# Substitutions in a minibinder against gamma-glutamylcyclotransferase

The target is gamma-glutamylcyclotransferase from a Chloroflexota bacterium.

Target sequence: MKSPFFYFGFGSNLNESRLHIHCPSAQFLTTAELPHFRLAFTIRSENTWQGGVGDILPSSDESVWGALWLIDDEDSEELDKQEGVFRTPPAYQRKSVQVRTPANDLITCRTYQVVSPNFAGYSPSSAYKETMLKGAKEIGLPDFYIDFLENI

Starting binder sequence: MTLKKVNKMLKAVDKAYKSADKDDKKVLKEIRKFGKLLKEFYEDGESDPKQTSSIIKAASKMLDSMHNFGEDFDEIAEQAFELLKIFINKLKQ

The two are predicted to dock like this:
């Protein structure tokens, strides 16, 4: 079945222009909260970003905020490729999560999580941080979360 | 025009339901729930955040259920996908 899918973006894919490079079919639905996770930078991008890139780690008292997108099936494999799913070893893997809409509904969707995280972490580059911040402001993430992203 | 497409899909769902097996009936029920919510949305001529969120939730459940949907119903599935894309475009307006 060639079904579109819901995708939760929390890193560079908060930015519509960035997401459209690999997924031109992507359509923004709403902002969303992924509860019981925290944003971390557990893998390094050597070529594109030259710094830490986003990951999600379990955390009972924290949330990751992001964008819920609808993406056509035709872009599904390209999104996997962007996330390094086919590398040896893989960078990220698909993960099914539930995110919360502003109306407090839980939506099941796809996201990506680092396969082999370095828990010591990496600093994100200025380019990666700016891409995240631009996306976060454009989709309207909460002010407290934008402040959080600015201080990374 | 979009309401006519919603009604066309709902008629196709009702017709298919009569002869579908148990597993396909489960998927058709989710498509019907999605379609009925869209019908109300387009009939009301206005939207609120709760109605919008309910439609997105129904769409998510519908898409999840389609992993096992029979190929005989591909046309109904494509109608549902088209309506979902139209709905999302409407939200931008």
């Amino acid at each position: 079945m060639k079904s579109p899918f819901f995708y939760f973006g929390f890193g560079s894919n908060l930015n519509e222009s960035r997401l459209h490079i690999h997924c031109p079919s992507a359509q923004f639905l709403t902002t969303a909260e992924l509860p019981h996770f925290r944003l971390a930078f557990t893998i390094r991008s050597e070529n594109t970003w030259q710094g830490g890139v986003g990951d999600i780690l379990p955390s009972s008292d924290e949330s990751v905020w992001g964008a819920l997108w609808l993406i056509d099936d035709e872009d599904s494999e390209e999104l996997d490729k962007q996330e390094g799913v086919f590398r040896t070893p893989p960078a990220y893997q698909r993960k099914s999560v539930q995110v919360r809409t502003p109306a407090n509904d839980l939506i099941t969707c796809r996201t990506y999580q680092v396969v082999s995280p370095n828990f010591a972490g990496y600093s994100p580059s200025s380019a990666y941080k700016e891409t995240m911040l631009k996306g976060a402001k454009e989709i309207g993430l909460p002010d407290f979360y934008i402040d959080f992203l600015e201080n990374i | 025009m979009t309401l006519k497409k919603v009604n066309k899909m709902l008629k196709a769902v009702d017709k298919a339901y009569k002869s579908a097996d148990k597993d396909d009936k489960k998927v058709l029920k989710e498509i019907r729930k999605f379609g009925k919510l869209l019908k109300e949305f387009y009939e009301d001529g206005e939207s609120d955040p709760k109605q919008t969120s309910s439609i997105i939730k129904a769409a998510s459940k519908m898409l999840d259920s389609m992993h096992n949907f029979g190929e005989d119903f591909d046309e109904i599935a494509e109608q549902a996908f088209e309506l979902l894309k139209i709905f999302i475009n409407k939200l931008k307006q």

All structures and binding effects described here come from computational prediction, not from experiment.

## Design 1

Alanines in place of the binder's Ile56 and Leu63 are disfavored by the calculation. Both positions lie in helix 3, where Ile56 rests against target Phe6, Leu29 and Ile107, and Leu63 against target Pro4 and Phe6. The alanines only graze the target. Lost hydrophobic packing probably explains the result, although the two substitutions cannot be weighed separately. The starting sequence remains the parent.

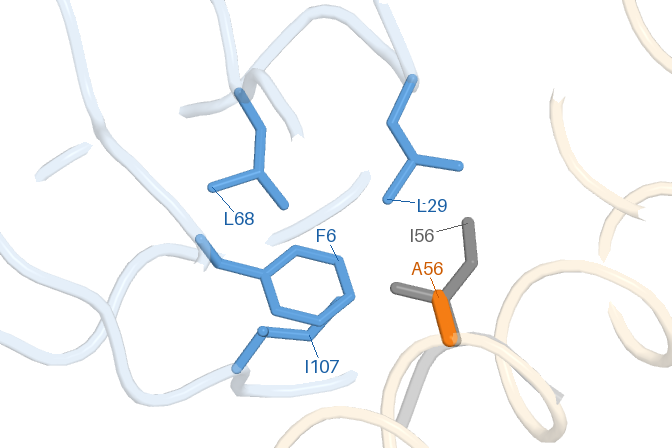
Alanine in place of Ile56, near target Phe6, Leu29, Leu68 and Ile107, with the old side chain gray, the new one orange and target residues blue. These views use one predicted model apiece and draw its polar contacts as dashes; the text counts only contacts that most of the models share.

## Design 2

Asparagine in place of Lys85, in binder helix 4, scores about level with the parent sequence. A salt bridge to target Asp72 gives way to a hydrogen bond with target Gln27, while binder Asn89 loses its own bond to that glutamine. The salt bridge appears dispensable. The parent sequence is kept.

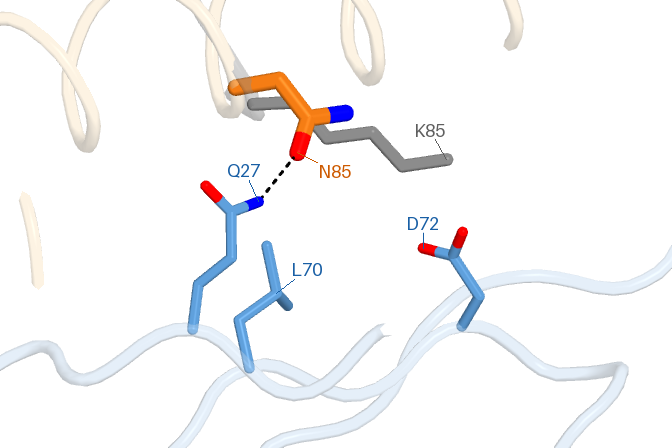
Asparagine in place of Lys85, with target Gln27, Leu70 and Asp72.

## Design 3

With glutamates in place of Lys57 and Ala77, the binder is predicted to bind much more weakly. Lys57 lies against target Asp105 and Ile107; glutamate keeps the latter contact but brings a negative charge close to the aspartate. In helix 4, Glu77 lacks alanine's contact with target Met1, which binder Phe69 also loses. Charge repulsion is a plausible cause, though it is not tested alone. Both substitutions are dropped.

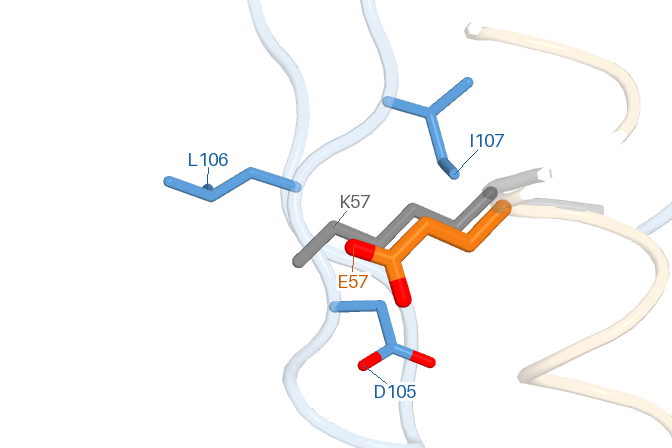
Glutamate in place of Lys57, with target Asp105, Leu106 and Ile107.

## Design 4

Glycine in place of Ser60, in binder helix 3, is favored by the calculation. Serine contacts target Phe6 and hydrogen-bonds to the backbone of target Thr108, whereas glycine merely brushes Phe6. Binder Ile56 also trades target Ile107 for Thr30. Fewer contacts at position 60 do not obviously explain a gain, but removing the side chain may let the helix settle more comfortably against the target's strands. This design becomes the parent sequence.

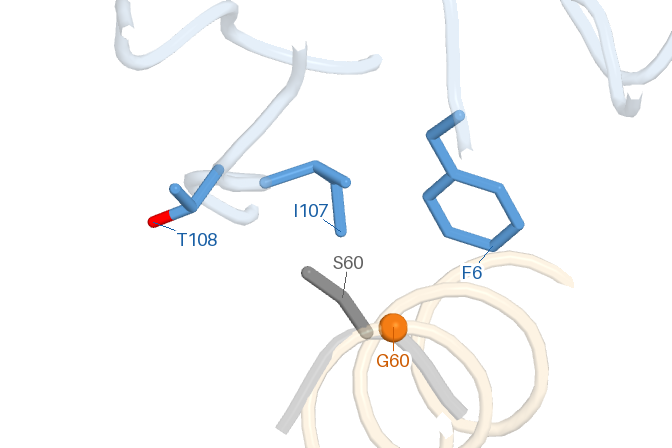
Glycine in place of Ser60, with target Phe6, Ile107 and Thr108.

## Design 5

Valine in place of Ile56, together with arginine in place of Lys57, scores far below the parent sequence. The shorter valine keeps target Leu29 and picks up Ile107, but loses Phe6 and Thr30. Arginine forms a salt bridge with target Asp105 while giving up Ile107. The charge pair may fail to repay the lost packing, though either substitution could be responsible. Neither is retained.

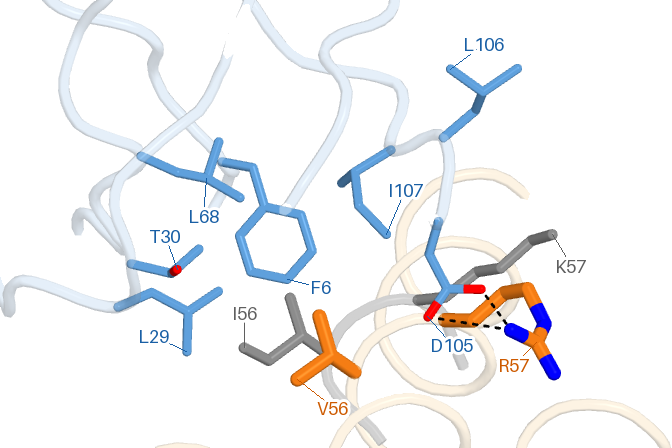
Valine and arginine in place of Ile56 and Lys57, with target Phe6, Leu29, Thr30, Leu68, Asp105, Leu106 and Ile107.

## Design 6

Aspartate in place of the binder's Ala77 is computed to be roughly neutral. Position 77 and binder Phe69 both lose touch with target Met1, so these contacts with the chain's end seem to matter little. The same losses occur in Design 3, which points indirectly to Glu57 as the liability there. The parent sequence stands.

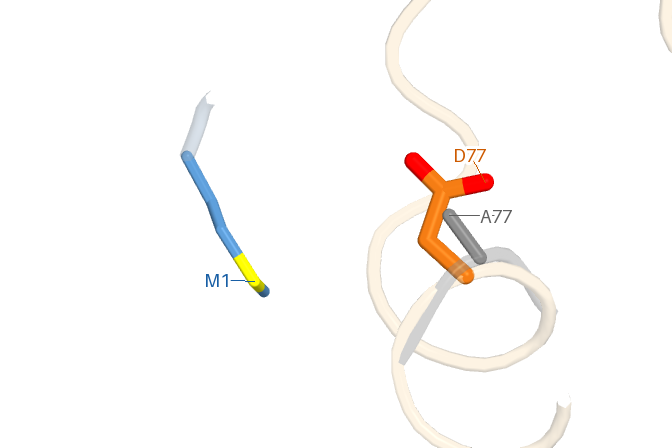
Aspartate in place of Ala77, with target Met1.

## Design 7

Phenylalanine in place of the binder's Leu63 is inferior by the score. The ring keeps leucine's contacts with target Pro4 and Phe6 and adds Ser3 and Leu70. Elsewhere, binder Ile56 regains target Ile107, and binder Glu78 replaces Phe69 and Ala77 against target Met1. The added contacts do not explain the decline; perhaps the bulky ring shifts the binder into a poorer fit. Leucine stays.

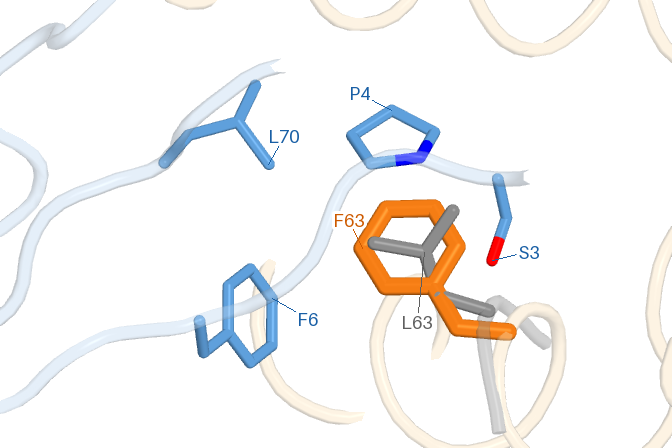
Phenylalanine in place of Leu63, with target Ser3, Pro4, Phe6 and Leu70.

## Design 8

Phenylalanine in place of Leu84 and isoleucine in place of Lys85 leave the score essentially unchanged. From helix 4, Phe84 reaches target Phe6 as well as leucine's partner, Leu70. Ile85 gives up the salt bridge to target Asp72 and makes only glancing contact, while binder Ile88 loses Leu70. Gains and losses may cancel. The pair is not carried forward.

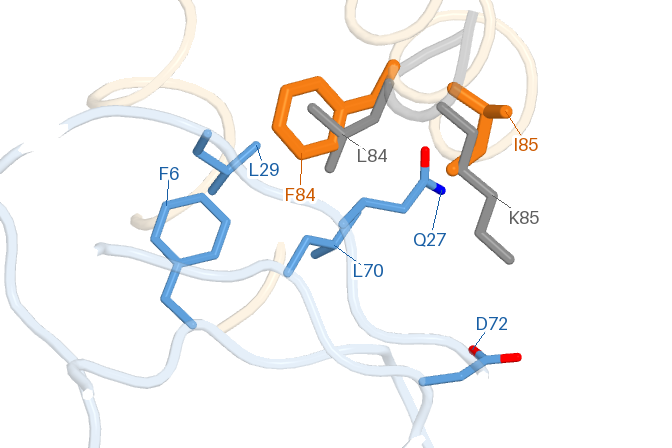
Phenylalanine and isoleucine in place of Leu84 and Lys85, with target Phe6, Gln27, Leu29, Leu70 and Asp72.

## Design 9

Tyrosine in place of Ala59, combined with threonine in place of Lys85, is computed to be unfavorable. Alanine scarcely reaches target Phe6 from helix 3, whereas tyrosine presses against both Pro4 and Phe6. Binder Leu63, Phe69 and Phe81 lose target Phe6, Met1 and Ser3, respectively. Threonine exchanges the salt bridge for a hydrogen bond to target Gln27, as asparagine does harmlessly in Design 2, so crowding by tyrosine is the likelier cause. The parent sequence is unchanged.

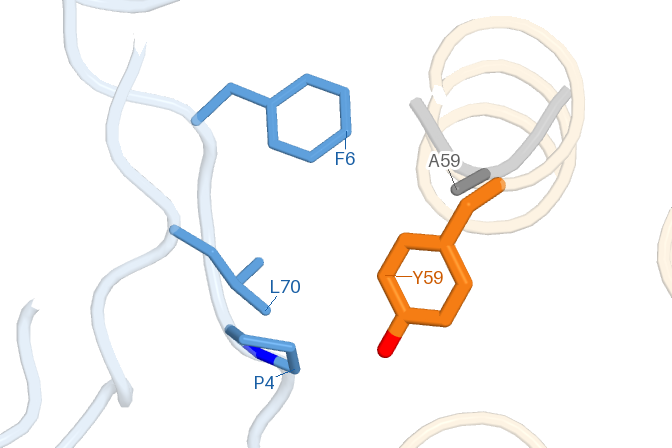
Tyrosine in place of Ala59, with target Pro4, Phe6 and Leu70.

## Design 10

With tyrosine in place of Asp74 and proline in place of Ile88, both in helix 4, the binder is predicted to bind more tightly. Tyrosine lies against target Met1, which aspartate hardly reaches. Proline keeps target Gln27 and Leu29 but releases Leu70. Binder Ile56, Met66 and Lys85 gain target Ile107, Met1 and Pro4, respectively, while binder Asn89 loses its hydrogen bond. Proline often bends a helix and might reseat this one, but neither substitution can be credited alone. Both join Gly60 in the new parent sequence.

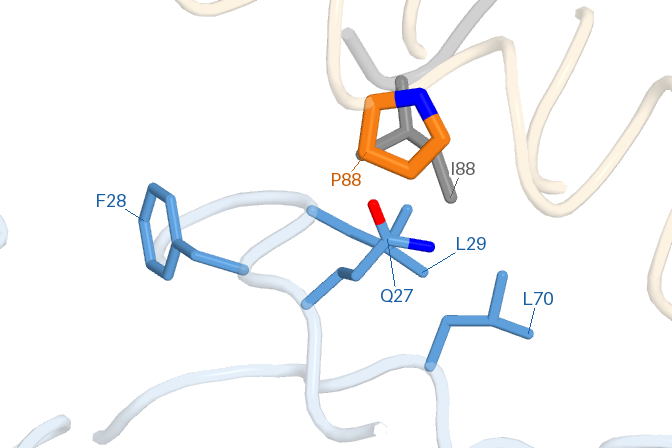
Proline in place of Ile88, with target Gln27, Phe28, Leu29 and Leu70.

## Design 11

Arginine in place of the binder's Lys85 is neither favored nor disfavored by the calculation. It preserves the salt bridge to target Asp72 and the backbone hydrogen bond with target Gln27, losing only the contact with target Pro4. The two cations appear interchangeable here, and lysine is kept.

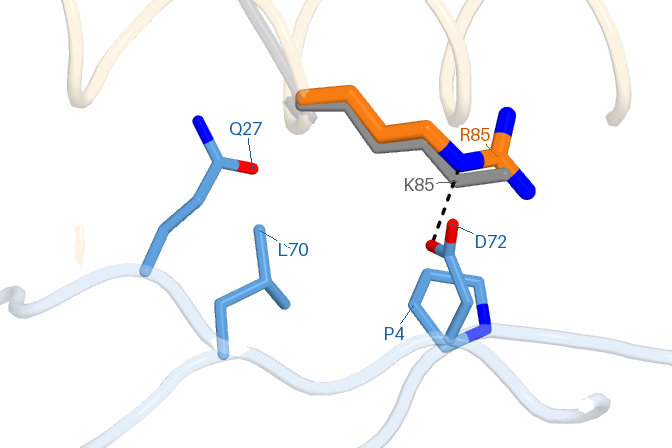
Arginine in place of Lys85, with target Pro4, Gln27, Leu70 and Asp72.

## Design 12

Asparagine in place of Lys92, near the binder's C-terminus, scores on a par with the parent sequence. Lysine only skims target Glu16, and asparagine finds no lasting partner. Binder Leu91 also loses target Leu29. This edge of the interface seems to contribute little, and the substitution is not adopted.

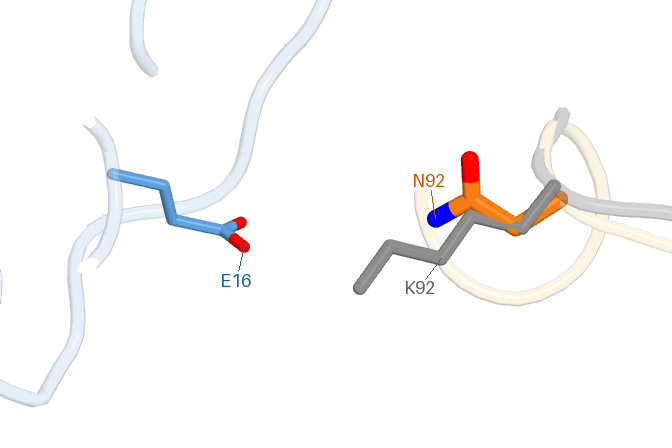
Asparagine in place of Lys92, with target Glu16.

## Design 13

Isoleucine in place of the binder's Gly60 is strongly disfavored by the calculation. It packs against target Phe6, which glycine only brushes. Some contacts appear elsewhere, but binder Ile56 loses target Thr30 and binder Leu63 loses target Pro4. Glycine outscores both serine and isoleucine, suggesting that there is little room here and that a side chain pushes helix 3 out of position. Glycine stays.

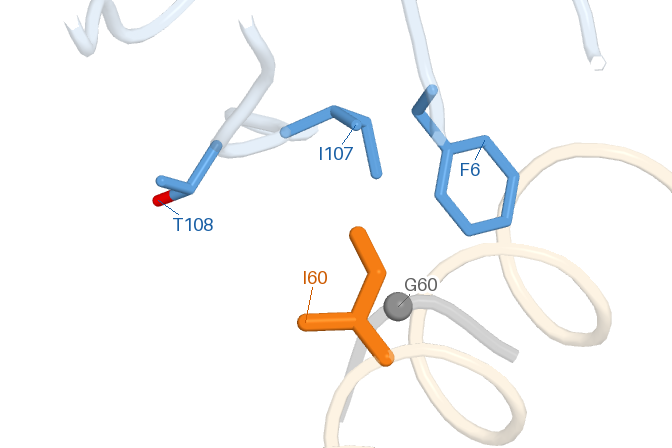
Isoleucine in place of Gly60, with target Phe6, Ile107 and Thr108.

## Design 14

Glutamate in place of Ser53 and methionine in place of Pro88 are far inferior by the score. In helix 3, serine hydrogen-bonds to target Thr101 and Asp105. Glutamate keeps the first bond and touches target Ala103, but sets a like charge beside Asp105. Methionine restores contact with target Leu70, while binder Ile56 loses target Thr30 and Ile107. Repulsion would echo Design 3, though removing proline may also contribute. Both substitutions are discarded.

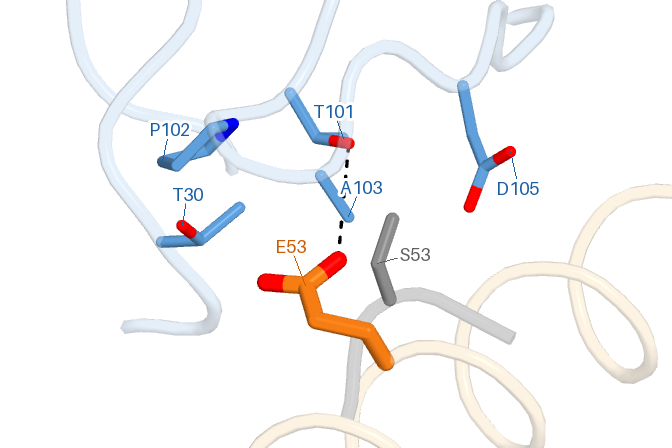
Glutamate in place of Ser53, with target Thr30, Thr101, Pro102, Ala103 and Asp105.

## Design 15

Aspartate in place of the binder's Ile56 scores far below the parent sequence. Isoleucine nestles among target Phe6, Leu29, Thr30 and Ile107; with aspartate, the calculation finds no reliable binding arrangement. Burying a short, charged side chain in this largely nonpolar patch would probably be costly. Isoleucine is retained.

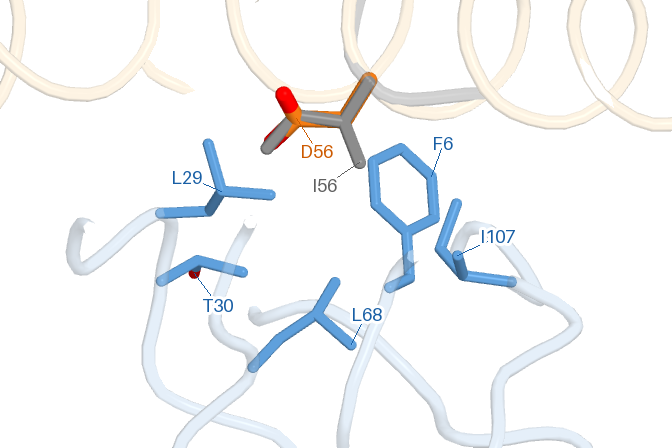
Aspartate in place of Ile56, laid onto the parent's pose, with target Phe6, Leu29, Thr30, Leu68 and Ile107.

## The final design

Design 10 is the best overall. Carrying Gly60, Tyr74 and Pro88, it scores far above the starting sequence, and its interface is predicted with confidence.

Final binder sequence: MTLKKVNKMLKAVDKAYKSADKDDKKVLKEIRKFGKLLKEFYEDGESDPKQTSSIIKAAGKMLDSMHNFGEDFYEIAEQAFELLKIFPNKLKQ

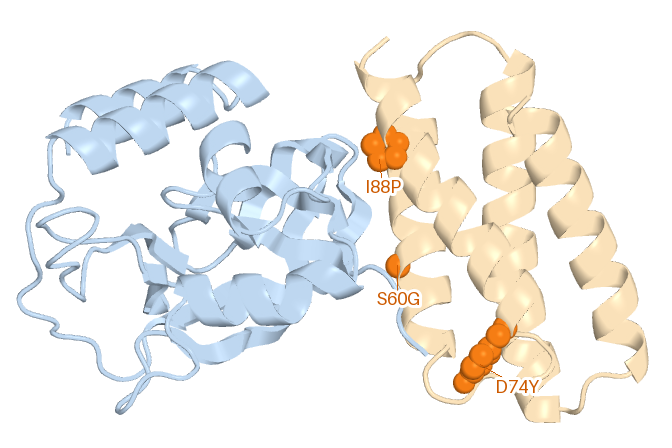
The final complex, with the target pale blue, the binder pale orange and side chains that differ from the start as orange spheres.

## What the predictions favor

The predictions favor a close hydrophobic fit between binder helix 3 and the target's strands. Binder position 56 suits isoleucine, which covers target Phe6, Leu29 and Ile107; every design with a smaller or charged residue there scores lower. Position 60 does best with glycine, and position 63 prefers leucine to phenylalanine. Extra bulk near target Phe6 from positions 60, 63 and probably 59 is best avoided, even when it adds contacts.

Beside target Asp105, the predictions favor a small hydrogen-bonding residue at binder position 53 and lysine at 57. Acidic residues at either position appear only in strongly disfavored designs.

On helix 4, binder Phe81 and Leu84 supply nonpolar contact with target Pro4 and Leu70, respectively. Tyr74 and Pro88 are favored as a pair, resting against target Met1 and Leu29. Binder positions 77, 85 and 92 tolerate the single substitutions tried and appear to offer the most freedom.